User: What is the target, and where does the binder sit?

Model: It is a Vibrio ribosome hibernation-promoting factor of the HPF/YfiA family. The site spans a strand and a helical stretch running toward the C-terminus, with a mix of hydrophobic and charged side chains. Every structure and outcome here is a computational prediction, not an assay result.

User: The target sequence is MKVSIIGKNIDITSSIREHIEAKFKKLEKWQVDLISCQANISTEPANQKKIEATVTVPKGQLVASAMDEDLYKAINEVEQKLERQLNKLSHKPEAKRNKVLNDELELLEETEA

The starting design, a 75-residue helical minibinder, is SNYYYMSFEEAIRELRRIYRLIRRKVKSKRLRRRLRRHIRVWLKLVFLADELDDEELKRASRREYRRIMRMLRAA

Predicted complex (target, then binder):
Amino acid sequence: MKVSIIGKNIDITSSIREHIEAKFKKLEKWQVDLISCQANISTEPANQKKIEATVTVPKGQLVASAMDEDLYKAINEVEQKLERQLNKLSHKPEAKRNKVLNDELELLEETEA
Amino acid sequence: SNYYYMSFEEAIRELRRIYRLIRRKVKSKRLRRRLRRHIRVWLKLVFLADELDDEELKRASRREYRRIMRMLRAA
């Protein structure tokens, strides 16, 4: 799975990229189609490192964030939050509400044309 | 904290109001296209936030909704 990484006020080193990609590869075990993944990383006040990850799946979008002085710890926390979301999602059967969402998304595309 | 959370059903009703505001206030094709992209993200977030009862997703959906409303005010 490819992860798009964007940094603000922080240098995204190869070590950081490798850590994110290795952690987020673990998300593939949940047998949910992971369409795309983006990680936004920033330095915040008080020497905090923030990461927000967005994962697009067929049924919607997952988002998790964490902040820590240690960026690698924040990355691990985000991965754990995403795993909990995927676990919940893998136990949900497709529902009538999913059709309502898809109908609205189709309308947005039609009005754009 | 008493964060106002919008259920998926409430979001669908609010979406109709947003469509009317866009039709009335927003003349720019570029801005309409941008709004539709953010609305798509917002709906996807609200749907799963509601399905999973997940606080991270609820916060993200609220943030996206606020972004949409800011864009509408600036239009």
């Amino acid at each position: 799975m490819k992860v798009s990484i964007i940094g603000k006020n922080i240098d995204i080193t190869s070590s950081i990229r490798e850590h994110i990609e290795a952690k987020f590869k673990k998300l593939e075990k949940w047998q949910v189609d992971l369409i795309s993944c983006q990680a936004n990383i920033s330095t915040e006040p008080a020497n905090q490192k923030k990461i927000e990850a967005t994962v697009t799946v067929p049924k919607g979008q997952l988002v998790a964030s964490a902040m820590d002085e240690d960026l690698y710890k924040a990355i691990n926390e985000v991965e754990q939050k995403l795993e909990r979301q995927l676990n919940k999602l893998s136990h949900k059967p497709e529902a009538k509400r999913n059709k309502v969402l898809n109908d609205e998304l189709e309308l947005l595309e039609e009005t754009e044309a | 904290s008493n964060y106002y959370y919008m259920s998926f059903e409430e979001a669908i009703r609010e979406l109709r109001r947003i469509y009317r505001l866009i039709r009335r206030k927003v003349k720019s094709k570029r801005l309409r296209r941008r709004l539709r992209r953010h609305i798509r993200v917002w709906l996807k977030l609200v749907f799963l936030a509601d399905e999973l009862d997940d606080e991270e997703l609820k916060r993200a959906s609220r943030r996206e909704y606020r972004r949409i409303m800011r864009m509408l005010r600036a239009a």

Each step mutates the parent, the best design so far. Should E51Q be avoided?

Model: Yes, predicted binding drops. Glu51, in the binder's second helix, makes a salt bridge with target Arg97 and a backbone hydrogen bond to Lys92. The variant has no reliable pose, but losing the charge that pairs with Arg97 is a plausible cause. The parent stays.

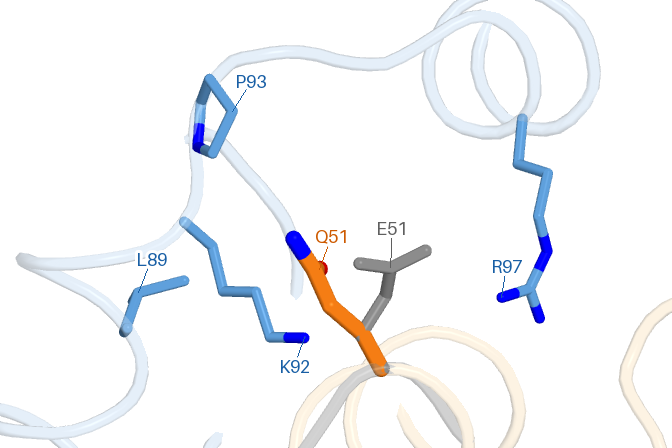
E51Q overlaid on the parent's pose near target Lys92 and Arg97, with the old side chain gray, the new one orange and target residues blue. Dashes in these pictures mark polar contacts in a single prediction; a bond that most other predictions lack is treated as absent in the text.

User: Good or bad for binding: K44F?

Model: Good, the predictions say. In the second helix, Lys44 lies against target Gly60 and Leu105. Phenylalanine keeps both and reaches Val57, Lys59, Gln61, Leu62 and Leu89. This largely nonpolar patch probably suits an aromatic ring better than a charge. K44F is carried forward.

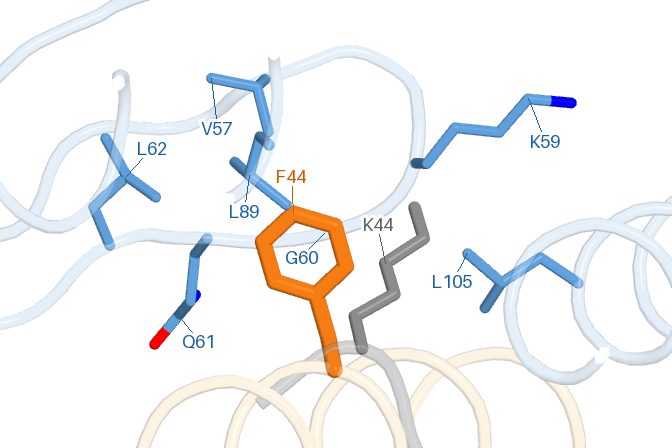
K44F among target Val57, Gly60, Leu62, Leu89 and Leu105.

User: Is E56K deleterious to binding?

Model: Yes, it is predicted to be strongly deleterious, and is dropped. Glu56, in the binder's third helix, hydrogen-bonds to target Ser65 and forms a salt bridge with Lys81. The variant cannot be placed with confidence; a positive charge beside Lys81 would presumably be repelled.

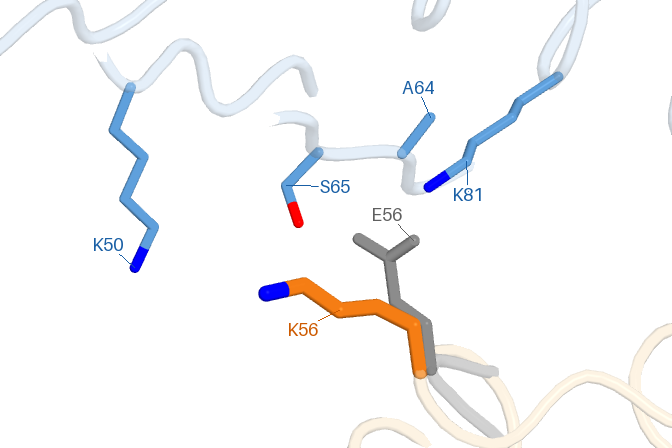
E56K overlaid on the parent's pose near target Ala64, Ser65 and Lys81.

User: Is F44K with F47K favourable or unfavourable?

Model: Very unfavourable in the model, so the parent stands. Phe44 covers the patch around target Leu62, while binder Phe47 rests on target Arg97, Asn98 and Leu101. No dependable pose emerges. Both rings give way to charges, which likely costs packing, but their effects can't be separated here.

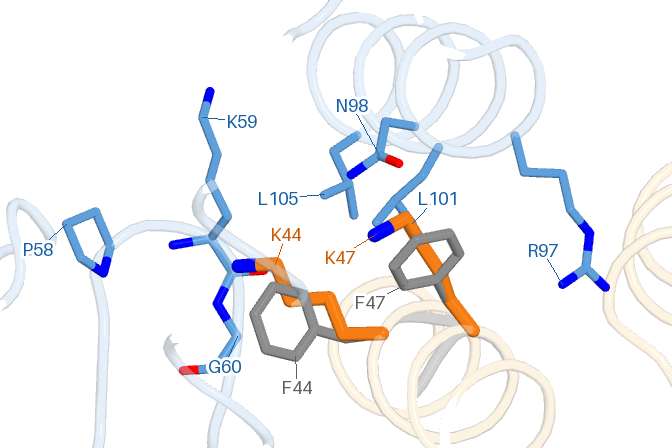
F44K and F47K overlaid on the parent's pose near target Gly60, Arg97 and Leu101.

User: Is V41N expected to enhance or reduce affinity?

Model: It is expected to enhance it. Val41, in the second helix, simply leans on target Gln61, whereas asparagine hydrogen-bonds to that residue's backbone. Satisfying a polar backbone group may explain the gain. Asn41 joins the parent.

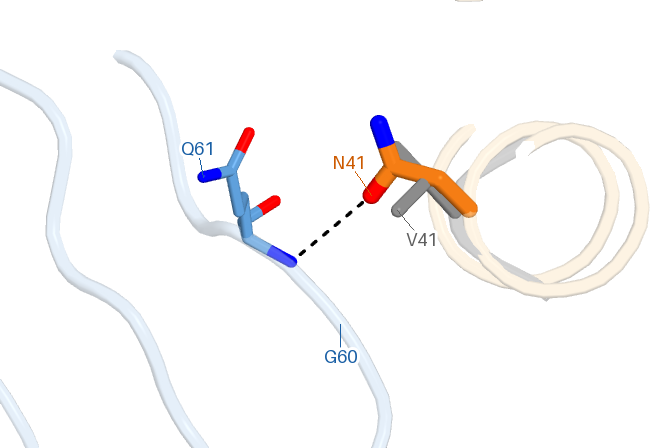
V41N beside target Gly60 and Gln61.

User: Should I39L be avoided?

Model: No, it boosts predicted binding and is kept. Either side chain at this second-helix position touches target Leu108, and binder Leu15 now meets Leu108 too. Moving the branch point may let the helices settle better around that leucine, though the contacts say little more.

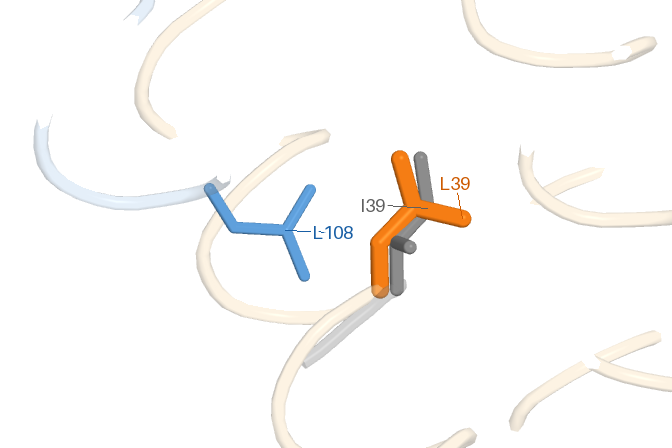
I39L next to target Leu108.

User: Good or bad: L48M with E56K?

Model: Very bad, by prediction, and neither is kept. Binder Leu48 sits against target Gln85 and Leu89, and Glu56 engages Ser65 and Lys81. The variant's placement is uncertain. E56K was already very damaging alone, so this says little about methionine.

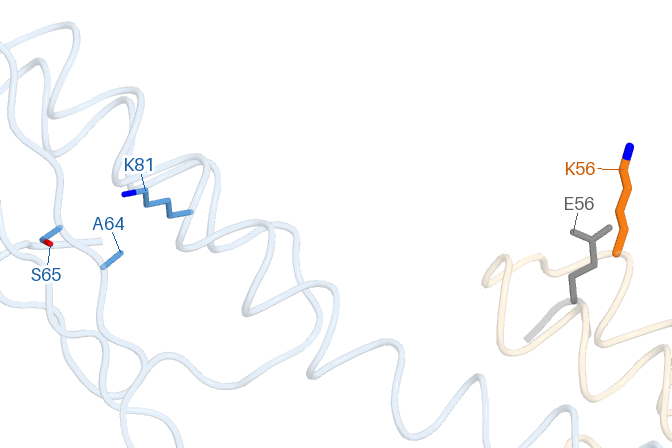
E56K near target Ala64, Ser65 and Lys81.

User: Is F47K with L48V deleterious?

Model: Yes, severely so in the prediction. Lys47 stays by target Arg97 and hydrogen-bonds to Asn98, but loses the ring's contacts with Leu89 and Leu101. The shorter Val48 leaves target Gln85 and Leu89 and only grazes Leu62. Lost hydrophobic packing probably outweighs the new polar contacts, though neither mutation is isolated. The parent is unchanged.

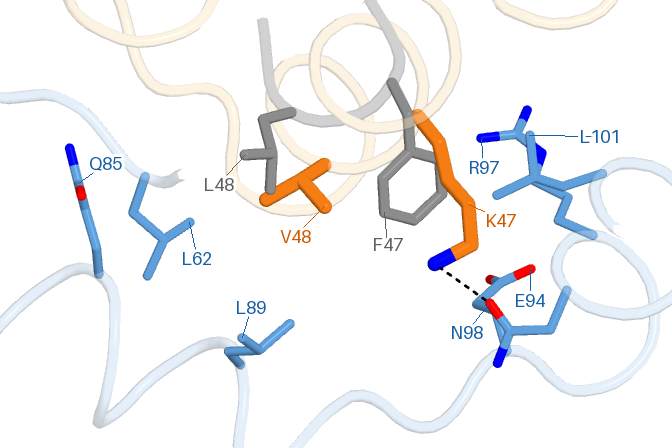
F47K and L48V near target Leu62, Leu89, Asn98 and Leu101.

User: Is F44K alone favourable or unfavourable?

Model: Strongly unfavourable, as modelled. Lysine reaches only target Gly60 and Leu105, giving up most of the ring's patch. Binder Asn41 also loses its hydrogen bond, and Leu48 shifts off target Gln85 and Leu89. The ring appears to hold its neighbours in place, and Phe44 stays.

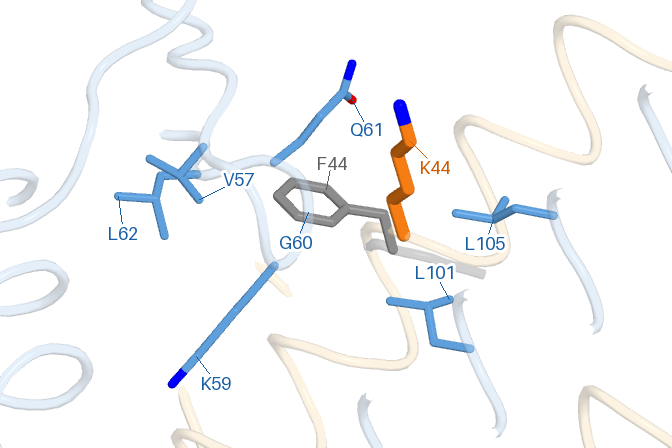
F44K among target Val57, Gly60, Leu62 and Leu105.

User: On the present parent, is E51Q expected to enhance or reduce affinity?

Model: It is expected to reduce it again. Glutamine still touches target Lys88 and turns an awkward approach to the like-charged Glu94 into a hydrogen bond, but the salt bridge with Arg97 disappears. That bridge seems to be worth more, and Glu51 remains.

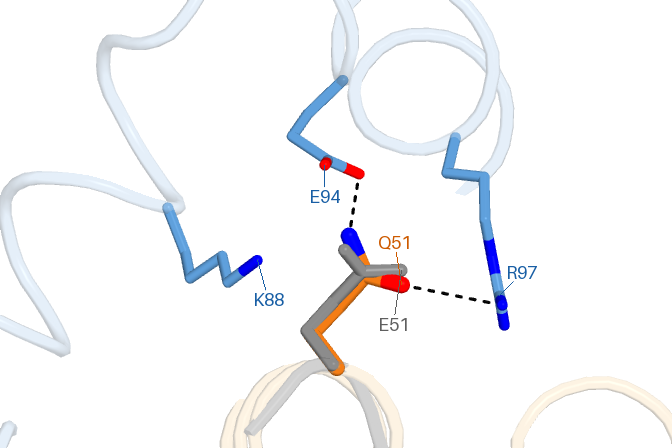
E51Q near target Lys88, Glu94 and Arg97.

User: Should R40K with F44Y be avoided?

Model: Yes, predicted binding falls sharply, and both are discarded. Lys40, in the second helix, keeps arginine's salt bridge with target Glu109 but loses Leu108. Tyr44 loses target Val57, Gln61, Leu62 and Leu89 while picking up Leu101, and binder Asn41's hydrogen bond goes. The hydroxyl may fit the nonpolar patch poorly, but R40K could share the blame.

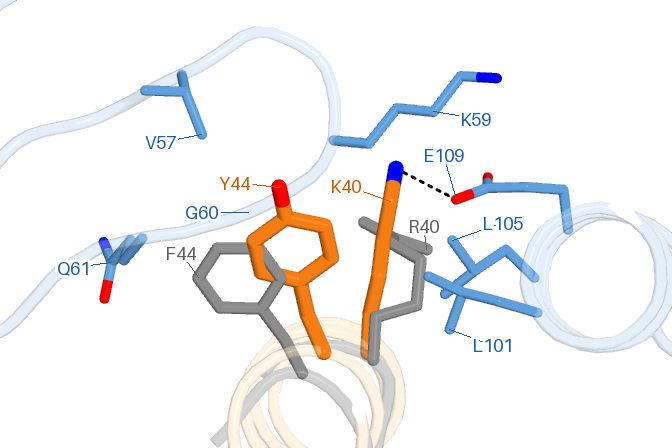
R40K and F44Y near target Val57, Gly60, Leu101, Leu105 and Glu109.

User: Good or bad: R40H with E56T?

Model: Bad, according to the model. His40 still lies along target Leu105, Leu108 and Glu109, and Thr56 still hydrogen-bonds to Ser65. However, the salt bridges to Glu109 and Lys81 are gone, as is the bond to Ser65's backbone. Which loss matters is unclear, and the parent is retained.

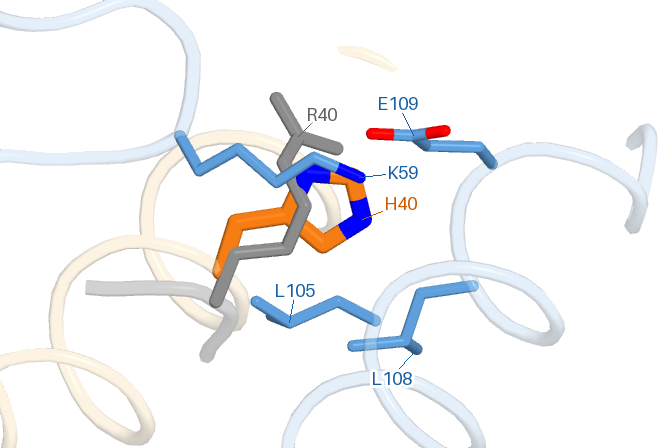
R40H near target Leu105, Leu108 and Glu109.

User: Is E56D deleterious?

Model: No, it is predicted to be about neutral, so Glu56 stays. The shorter aspartate keeps the hydrogen bonds to target Ser65's side chain and backbone, but loses Ala64 and the Lys81 salt bridge. This suggests that the bridge is dispensable while those hydrogen bonds hold.

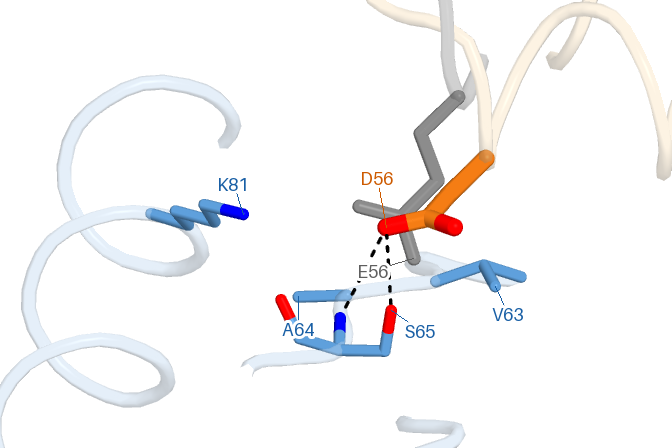
E56D near target Ala64, Ser65 and Lys81.

User: Is L48Y with D50Y favourable or unfavourable?

Model: Highly unfavourable in the prediction, and neither is adopted. In the parent, Leu48 nestles against target Gln85 and Leu89, and Asp50 pairs with Arg97. The variant has no trustworthy pose. Crowding at binder position 48, the lost charge at 50, or both could be responsible.

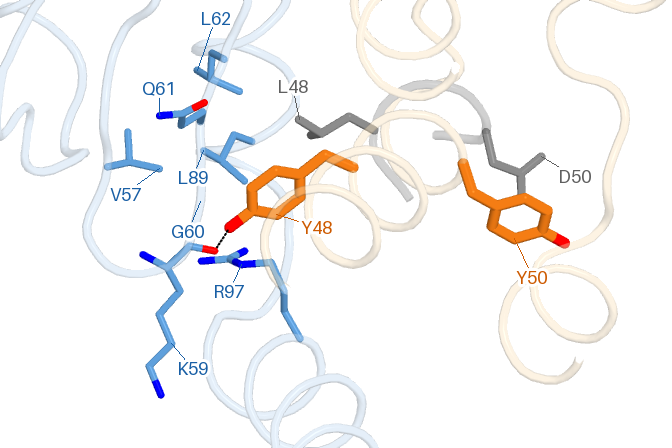
L48Y and D50Y near target Leu62, Leu89 and Arg97.

User: Is N41Y with L43S expected to enhance or reduce affinity?

Model: It is expected to reduce it greatly, leaving the parent in place. The pair replaces Asn41, which bonds to target Gln61's backbone, and shrinks binder Leu43, which touches target Leu101 and Glu104. Either loss might matter, but without a credible pose the cause remains a guess.

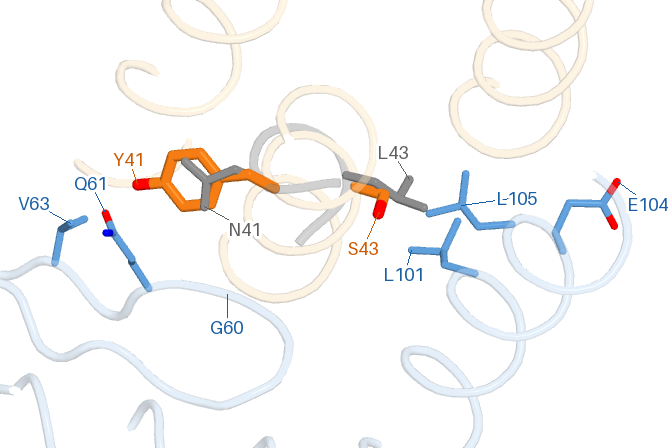
N41Y and L43S near target Gln61, Leu101 and Glu104.

User: Should R40M with L45Q be avoided?

Model: No, the pair improves predicted binding and is carried forward. Met40 gives up the salt bridge with target Glu109 but keeps the packing on Leu105, Leu108 and Glu109, a good role for a flexible nonpolar chain. Binder Leu45 only brushes target Gln61 and Val63, whereas Gln45 hydrogen-bonds to Gln61's backbone. That bond may help, though the credit can't be divided.

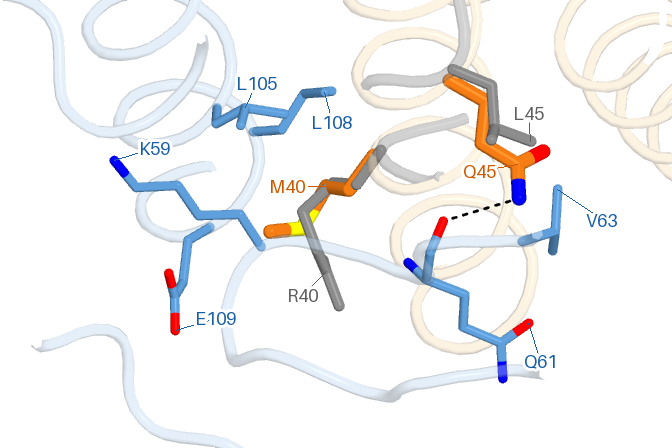
R40M and L45Q near target Gln61, Val63, Leu105, Leu108 and Glu109.

User: Good or bad: R36V with E56D?

Model: Good, as computed, and both are kept. In the second helix, Arg36 touches target Glu112; valine adds Leu108, and binder Tyr19 and Arg32 gain a hydrogen bond and a salt bridge, respectively, with Glu112. Asp56 now keeps glutamate's contacts, including target Lys81, and adds Val63. Since E56D was neutral on an earlier parent, R36V may contribute more, perhaps by making room around Glu112, but it is untested alone.

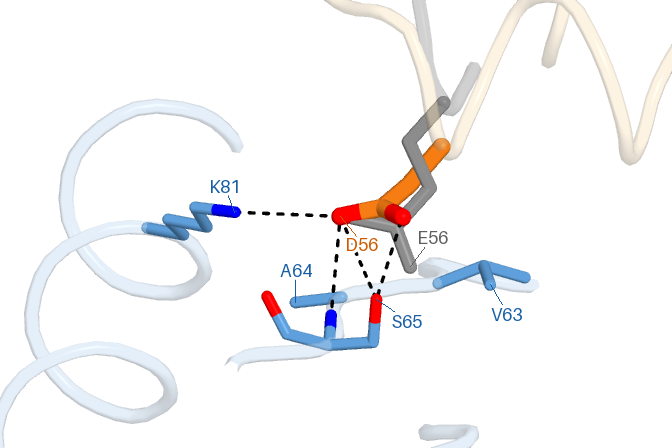
E56D near target Val63, Ala64, Ser65 and Lys81.

User: Which design is best overall?

Model: The one from that step, carrying R36V, I39L, R40M, V41N, K44F, L45Q and E56D. It is predicted to bind far better than the start, with a confidently modelled interface.

Its sequence is SNYYYMSFEEAIRELRRIYRLIRRKVKSKRLRRRLVRHLMNWLFQVFLADELDDEDLKRASRREYRRIMRMLRAA

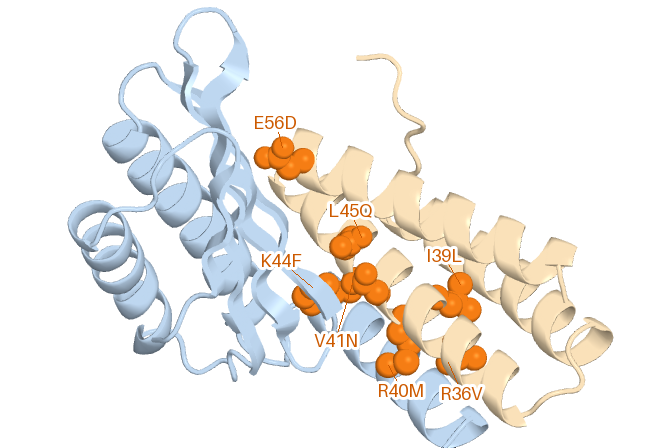
The final complex, with the target pale blue, the binder pale orange and side chains that differ from the start as orange spheres.

User: What does this target want from a binder?

Model: The predictions favour a hydrophobic centre on the binder's second helix. The clearest case is phenylalanine at 44, against target Val57, Leu62 and Leu89. Phe47 and Leu48 extend that packing to target Leu101 and Gln85, though they are only ever changed alongside other residues. Binder Leu39 is preferred to isoleucine, and Val36 and Met40, each introduced in a pair, offer nonpolar surface to target Leu108.

Around that centre, the predictions favour matched polar groups: amides at binder positions 41 and 45 for target Gln61's backbone, glutamate at 51 for Arg97, and either acid at 56 for Ser65, near Lys81.

They argue against lysine at binder positions 44 or 56 and glutamine at 51. More tentatively, since the evidence comes from paired mutations, they disfavour tyrosine at 44, lysine at 47, and a smaller or much bulkier side chain at 48.